# Side-chain swaps in a minibinder against a DHFR domain

The surface this binder covers is made of short helical stretches, the loops beside them and a little strand, where arginines and exposed backbone mingle with methionine, leucine and tryptophan. It belongs to a DHFR domain-containing protein from Alphaproteobacteria. Every structure and binding outcome here comes from computation, not experiment.

Target sequence: MTVNLIAAVGRRGQIGRDGVLPWSRPDDLAWFQRQTMGGVIVFGHRTYHDLIKKPSRFLGRIVRNFERHHRPSSVIADLGRLYPGWPIWVAGGSATYRAFAPFVDGLKLISAIDYDNDPADDHRHVFFPFDAYGISWGDGIG

Starting binder, 88 residues: SDEERKRAIIRFLERQLRRVRRVRRENGSSPNTERYERGRRLMLIQVRQMPDKISREDFEYIMYLAMSLRAEFLFLIRLEKKEKKKKQ

Modelled complex:
């Protein structure tokens, strides 16, 4: 069993704005669907509750809720018992990415989206926790 | 009709599952064929548990997803076949 990371991030690491994605990228969604097919996706509490309103969006995957009171190690152990040999995909949001970072031992798939916001609007945005994964991003490339 | 949509999805997924299983029998298991078989079995279970009436919006989305995955599966199998020939 592997624990894998999958994320789509804006130019400075944005993964959300006011609780939703600030972009609509059908190709990125198709990529996400293809990568996670036949696996288990771990979503944080907020994302999970939005999911149960549209169950057709995640056909072909098992979706597991992660809440702040859960321990990532326990969630991983439970999934290993229920779905032996299935890949686990940590898919967000920010707190969930951070909590699972010590346990990601497989693929780290990060898709770069050509999106940026005015810095004055940063307070409405949620950012991928690159520090938790030891990843340098953005201007560190230039 | 709405009820015909559910049956059409199920028939399409059943056909795709049979193809994945045939590929696994003929070519042996691979990580790609294993996850696509799991995904197809799970989609069938999940669709069968949906209401008998499926909206046009849901139908179009489910078929889009299923066809996209069929295309990706066929591409991956073609690539694996080329790699086997190179090793022989």
């Amino acid at each position: 069993m592997t624990v894998n990371l999958i994320a789509a991030v804006g130019r400075r690491g944005q993964i959300g704005r006011d609780g939703v994605l600030p972009w609509s990228r059908p190709d990125d969604l198709a990529w996400f669907q293809r990568q996670t097919m036949g696996g288990v996706i771990v979503f944080g509490h907020r994302t999970y509750h939005d999911l149960i309103k549209k169950p057709s969006r995640f056909l072909g995957r098992i979706v597991r809720n992660f809440e702040r009171h859960h321990r990532p190690s326990s969630v991983i152990a439970d999934l290993g018992r229920l779905y032996p040999g299935w890949p686990i995909w940590v898919a967000g949001g920010s707190a969930t990415y951070r909590a699972f970072a010590p346990f990601v031992d497989g693929l780290k798939l990060i898709s770069a989206i050509d999106y940026d916001n005015d810095p004055a609007d940063d307070h409405r945005h949620v950012f991928f926790p690159f520090d938790a994964y030891g990843i340098s991003w953005g201007d560190g490339i230039g | 009709s709405d009820e015909e949509r559910k049956r059409a999805i199920i028939r399409f997924l059943e056909r795709q599952l049979r193809r994945v299983r045939r590929v696994r029998r003929e070519n042996g298991s691979s990580p790609n064929t294993e996850r696509y078989e799991r995904g197809r079995r799970l989609m069938l279970i999940q669709v069968r548990q949906m209401p008998d009436k499926i909206s046009r919006e849901d139908f179009e989305y489910i078929m889009y997803l299923a066809m996209s995955l069929r295309a990706e599966f066929l591409f991956l199998i073609r690539l694996e076949k080329k790699e086997k020939k190179k090793k022989q």

The binder meets the target with its second and third helices. Each step makes two swaps in the parent sequence, the best design so far. Target residues are always labelled as such; all others are the binder's.

## Step 1: D58→I and Y61→R

In helix 3, D58 hydrogen-bonds to target S56, while Y61 hydrogen-bonds to target Q33 and rests against target S56 and R57. Are these swaps deleterious to binding?

Prediction: Yes, severely. The parent stays.

No reliable bound arrangement emerges, so the new contacts are unknown. Isoleucine cannot make the aspartate's hydrogen bond, and arginine may be repelled by target R57.

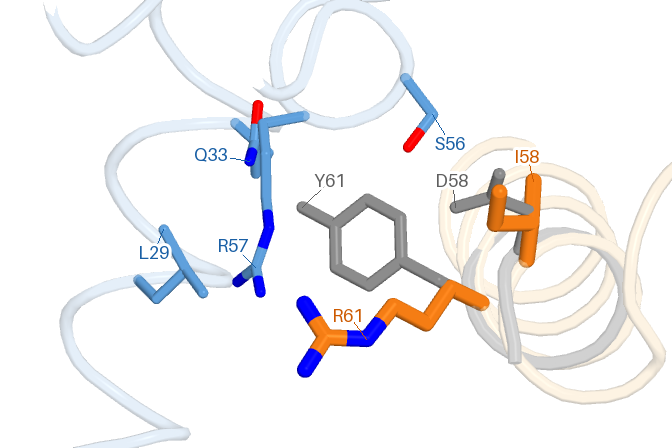
Y61→R and D58→I laid onto the parent's pose near target Q33, S56 and R57, with old side chains gray, new ones orange and target residues blue. In every panel, a dashed line is a polar contact in that particular model; the description keeps to bonds found in a majority of the models.

## Step 2: R38→E and L65→E

R38, in helix 2, hydrogen-bonds to the backbone of target G38 and leans on target W86. L65, in helix 3, touches target Q33. Would two glutamates be a step backward?

Prediction: Yes, binding worsens greatly. The parent stays.

E65 keeps target Q33 and forms a salt bridge with target R61. E38 still meets target W86, but the backbone bond is gone, as is one from R35 to target R34. The new charge pairing apparently cannot make up for these losses.

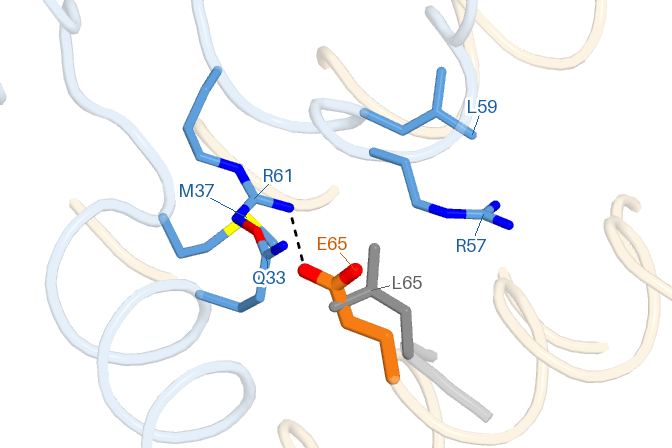
L65→E among target Q33, M37, R57, L59 and R61.

## Step 3: G39→A and L69→N

G39, in helix 2, only grazes target M37, G38 and G60. L69, in helix 3, lies against target R34 and M37. Good idea or bad idea?

Prediction: Good idea; affinity rises. This becomes the parent sequence.

A39 settles against target M37 and L65 gains target L59, while N69 only brushes the leucine's former partners. Alanine plausibly fills a small gap and steadies the helix, though neither swap is tested alone.

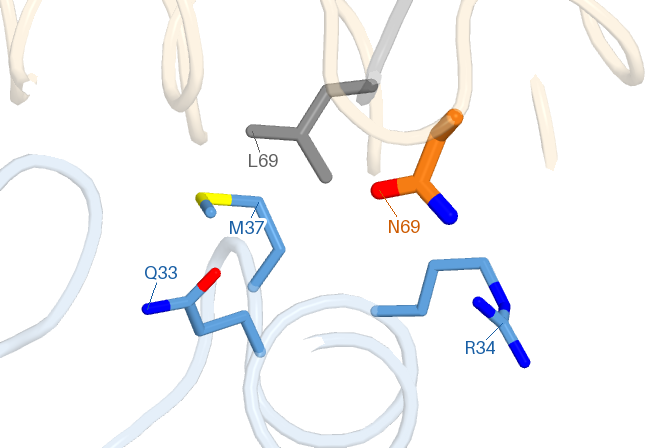
L69→N beside target Q33, R34 and M37.

## Step 4: R38→M and S68→Y

R38 holds the target G38 backbone and touches target W86. S68, in helix 3, scarcely reaches target M37. Is this pair harmful or helpful to the complex?

Prediction: Very harmful. The parent is kept.

Y68 contacts and hydrogen-bonds to target R34, but L65 loses target L59. M38 stays against target W86 with no donor for the backbone, which may outweigh what the tyrosine adds.

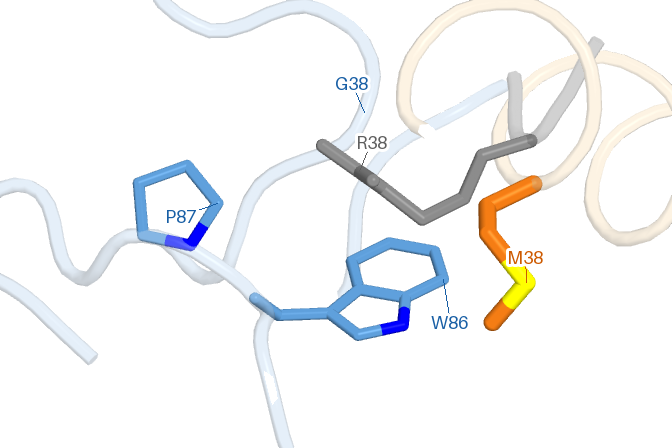
R38→M near target G38, W86 and P87.

## Step 5: Y61→F and L65→A

Y61 hydrogen-bonds to target Q33 and touches target R57; L65 sits against target Q33 and L59. How is the thermodynamic favourability of binding affected?

Prediction: It is essentially unaffected. The parent stays.

F61 lacks the hydrogen bond but lies along target S56 and R57, and A65 makes only glancing contact. V47 gains target L59, and M50 and D58 rest on target S56, perhaps compensating. The tyrosine hydroxyl and the leucine's bulk both look dispensable in this combination.

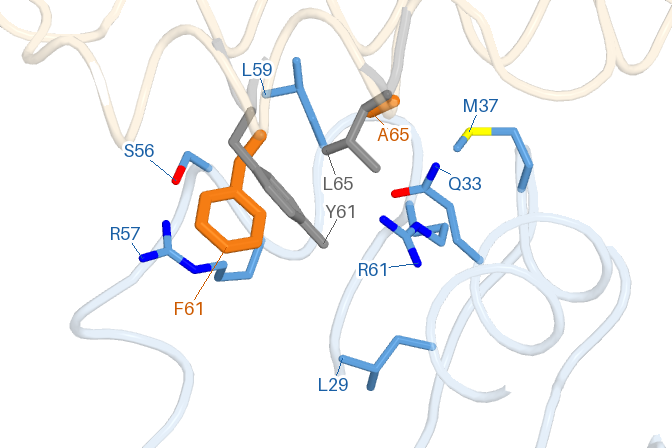
L65→A and Y61→F near target Q33, M37, S56, R57 and L59.

## Step 6: R35→K and S55→E

R35, in helix 2, hydrogen-bonds to the backbone of target R34. S55, in a loop, has no lasting target contact. A quick check: gain, loss or wash?

Prediction: Gain. Both swaps are carried forward.

K35 preserves the bond and also rests on target M37. V47 gains target L59 and L65 gains target R57, though D58 loses its bond to target S56. Lysine may fit this spot better, while E55, still out of contact, could favour the positively charged patch from a distance.

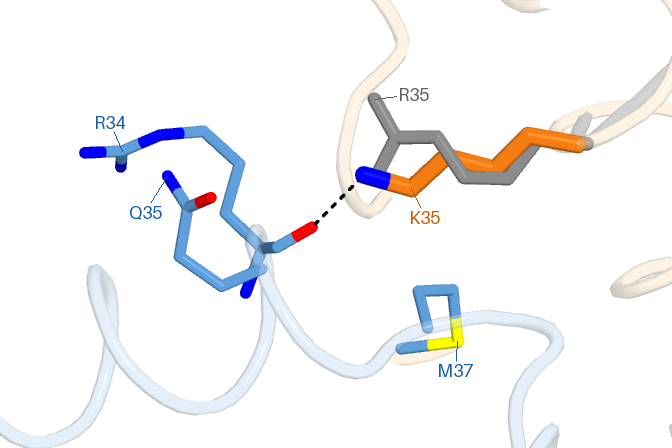
R35→K beside target R34, Q35 and M37.

## Step 7: E60→D and K82→A

Neither of these helix 3 residues touches the target consistently. Is swapping them deleterious?

Prediction: No, it is neutral. The parent is unchanged.

D60 and A82 also stay clear of the target, which probably explains why so little changes.

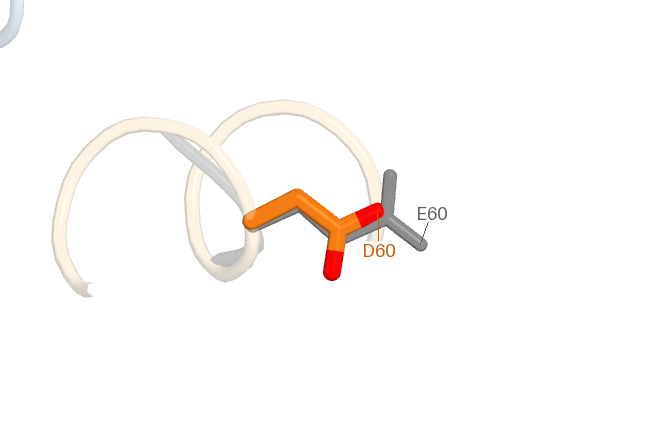
E60→D, with no target residue close enough to draw.

## Step 8: R38→K and L65→M

R38 engages the target G38 backbone and target W86, and L65 spans target Q33, R57 and L59. Would this pair set the binder back?

Prediction: Yes, binding worsens sharply. The parent stays.

M65 keeps target Q33 and L59 but not R57, and Y64 loses a hydrogen bond it makes to target Q33 in the parent. K38 retains target W86 without the backbone bond. Positive charge alone seems insufficient here; arginine's longer reach and broad guanidinium group may matter.

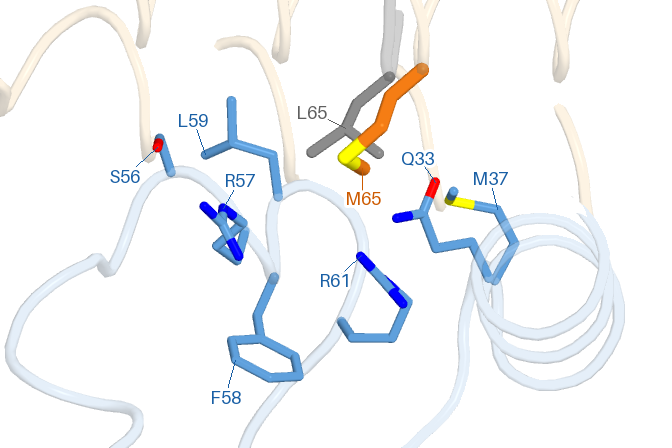
L65→M among target Q33, M37, R57, L59 and R61.

## Step 9: A39→K and Y64→Q

A39 nestles against target M37, and Y64, in helix 3, hydrogen-bonds to target Q33. Good idea or bad idea for binding?

Prediction: Bad idea; binding drops steeply. The parent is kept.

The model finds no dependable placement for this variant. A long, charged lysine may crowd the space alanine occupies, although losing the tyrosine could contribute too.

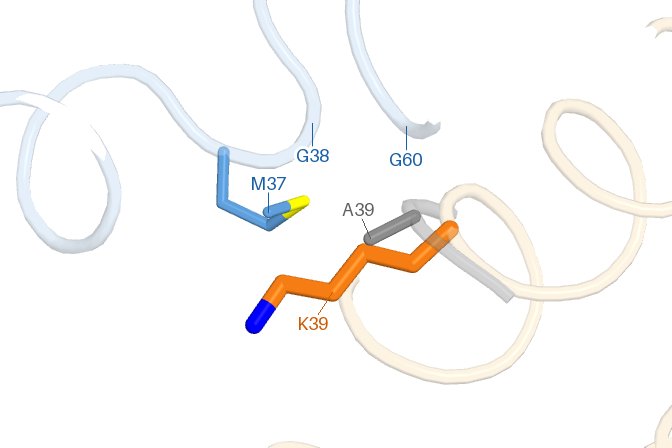
A39→K near target M37, G38 and G60.

## Step 10: L65→F and N69→H

L65 touches target Q33, R57 and L59. In the current parent, N69 lies against target R34 and hydrogen-bonds to its backbone. Are two rings harmful or helpful?

Prediction: Harmful, by a wide margin. The parent stays.

Both rings meet target M37. F65 keeps target Q33 but leaves R57 and L59, H69 gives up target R34, and Y64 loses its bond to target Q33. The rigid side chains may be too bulky to sit together here.

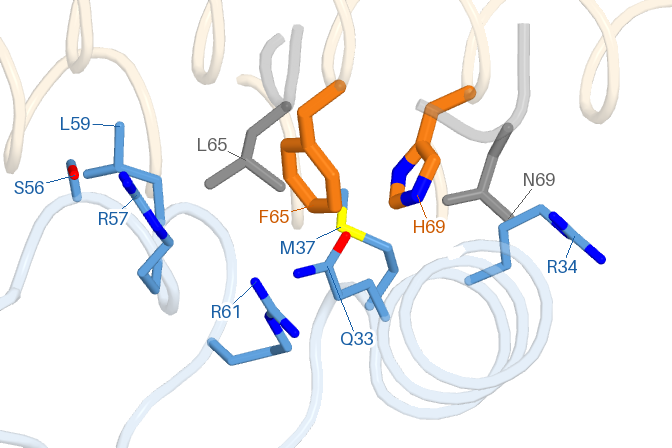
L65→F and N69→H near target Q33, R34, M37, R57 and L59.

## Step 11: R38→T and S68→E

R38 bonds to the target G38 backbone beside target W86, while S68 just skims target M37. What happens to the favourability of binding?

Prediction: It goes far down. The parent is kept.

T38 touches target W86 but is presumably too short to reach the backbone, and E68 finds no stable partner. Y64 also loses target Q33, and L65 loses target R57.

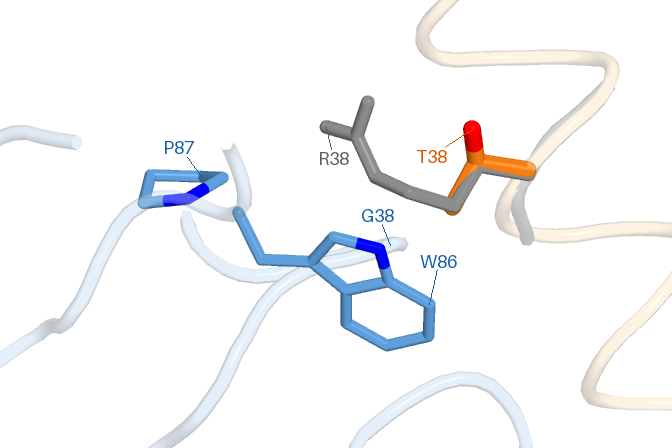
R38→T near target G38, W86 and P87.

## Step 12: N27→L and R40→F

N27, in helix 1, has no regular target contact, and R40, in helix 2, only brushes target M37. Gain, loss or wash?

Prediction: Gain. This is the new parent sequence.

Neither new side chain holds on to the target. D58 regains its bond to target S56, and L65 and N69 meet target M37, while M43, V47 and Y64 lose contacts. These shifts do not clearly explain the result; the swaps may act through the binder's own fold or charge.

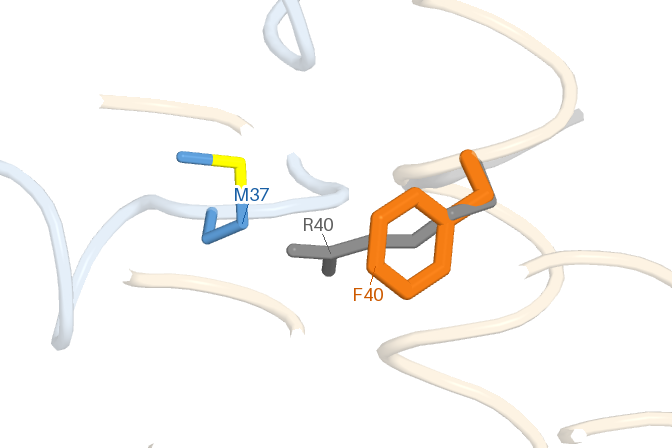
R40→F with target M37.

## Step 13: V47→I and N69→D

V47, in helix 2, now only grazes target L59, and N69 rests on target M37. Are these swaps deleterious to the complex?

Prediction: Yes, strongly. The parent stays.

I47 reaches target L59 and D69 keeps target M37, but L65 loses both. A negative charge against methionine may be costly, or the larger isoleucine may nudge helix 3 away.

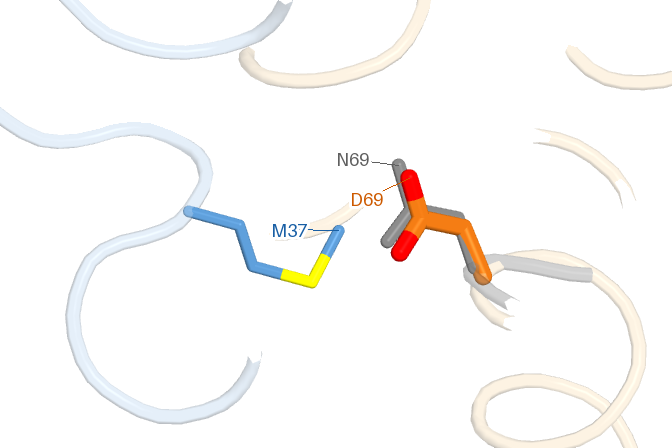
N69→D beside target M37.

## Step 14: L42→R and E72→D

L42, in helix 2, fits against target G60, R61, I62 and W86. E72, in helix 3, lies along target R34. Would this be a step backward?

Prediction: Yes, binding worsens. The parent is kept.

R42 touches the same residues, but brings charge into a largely nonpolar site next to target R61. The shorter D72 hardly reaches target R34, and the binder's D58 and I62 lose target S56. Either swap could account for the decline.

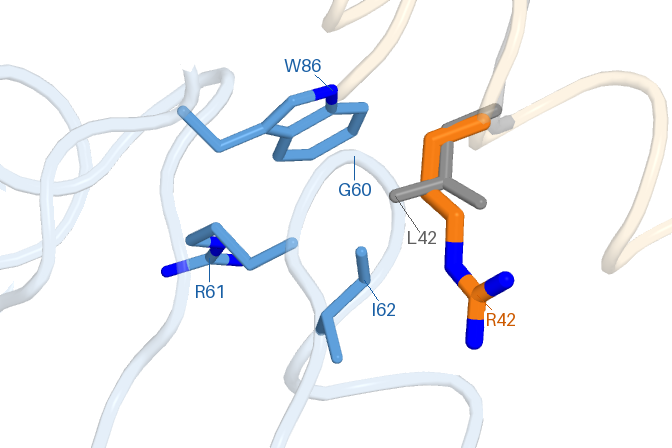
L42→R among target G60, R61, I62 and W86.

## Step 15: R38→F and N69→I

R38 pairs with the target G38 backbone and touches target W86; N69 meets target M37. Two hydrophobic replacements: good idea or bad?

Prediction: Bad idea; affinity falls a long way. The parent stays.

F38 keeps target W86 and I69 keeps target M37, but the backbone bond disappears. Every replacement of R38 loses that bond and fares much worse in the predictions. Each comes with a second swap, yet the pattern strongly suggests the bond matters.

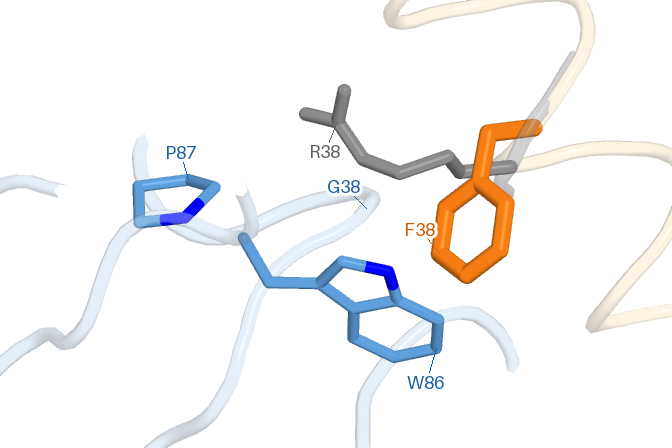
R38→F near target G38, W86 and P87.

## Step 16: A39→K and Y61→L

A39 sits against target M37. Y61 hydrogen-bonds to target Q33 and covers target S56 and R57. Is this pair harmful or helpful?

Prediction: Markedly harmful. The parent is kept.

L61 retains only target R57. K39 contacts target M37 and G38, while K35 and R38 lose their bonds to the target backbone. Lysine probably wedges helix 2 away, consistent with step 9, though the missing aromatic ring may also count.

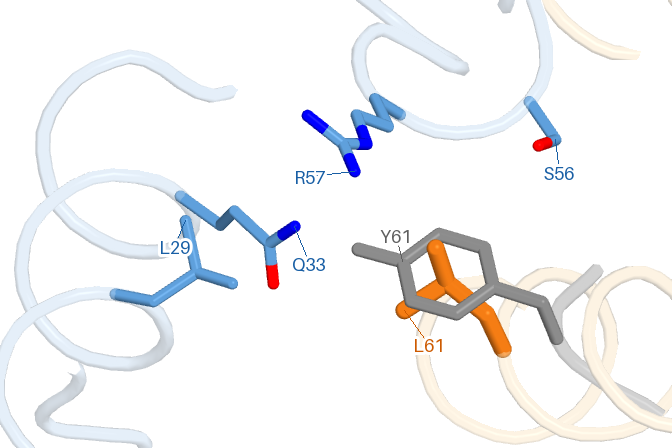
Y61→L near target L29, Q33, S56 and R57.

## The final design

The best design is the one from step 12, carrying N27→L, R35→K, G39→A, R40→F, S55→E and L69→N. It is predicted to bind far better than the start, and its interface is modelled with confidence.

Final sequence: SDEERKRAIIRFLERQLRRVRRVRRELGSSPNTEKYERAFRLMLIQVRQMPDKIEREDFEYIMYLAMSNRAEFLFLIRLEKKEKKKKQ

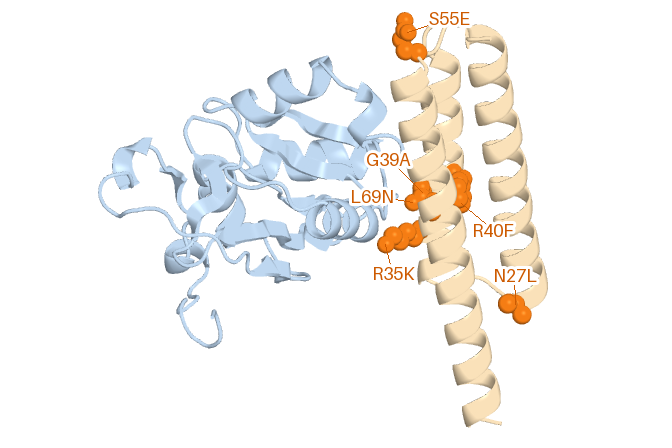
The final complex, with the target pale blue, the binder pale orange and side chains that differ from the start as orange spheres.

## What this target wants from a binder

The predictions favour a helix 2 that hydrogen-bonds to exposed target backbone: K35 to target R34, R38 to target G38, and Q46 to target G60 and R61. Arginine at 38 has the strongest support. Between these donors, they favour a small alanine at 39 against target M37, and nonpolar L42 and M43 over the stretch from target L59 to I62. M43 and Q46 are never varied, so their roles rest on modelled contacts alone.

On helix 3, the favoured pattern has D58 bonding to target S56, an aromatic ring at 61 along target R57, and I62 against target S56 and L59. Leucine suits 65, with alanine tolerated alongside F61. Neutral asparagine at 69 meets target M37, and glutamate at 72 reaches target R34.

Since all swaps come in pairs, the cautions are inferences. The predictions argue against replacing R38, putting lysine at 39 or arginine at 42, removing the ring at 61, and using glutamate, methionine or phenylalanine at 65 or histidine, aspartate or isoleucine at 69. New side-chain contacts are not expected to pay when they cost hydrogen bonds to the target's backbone.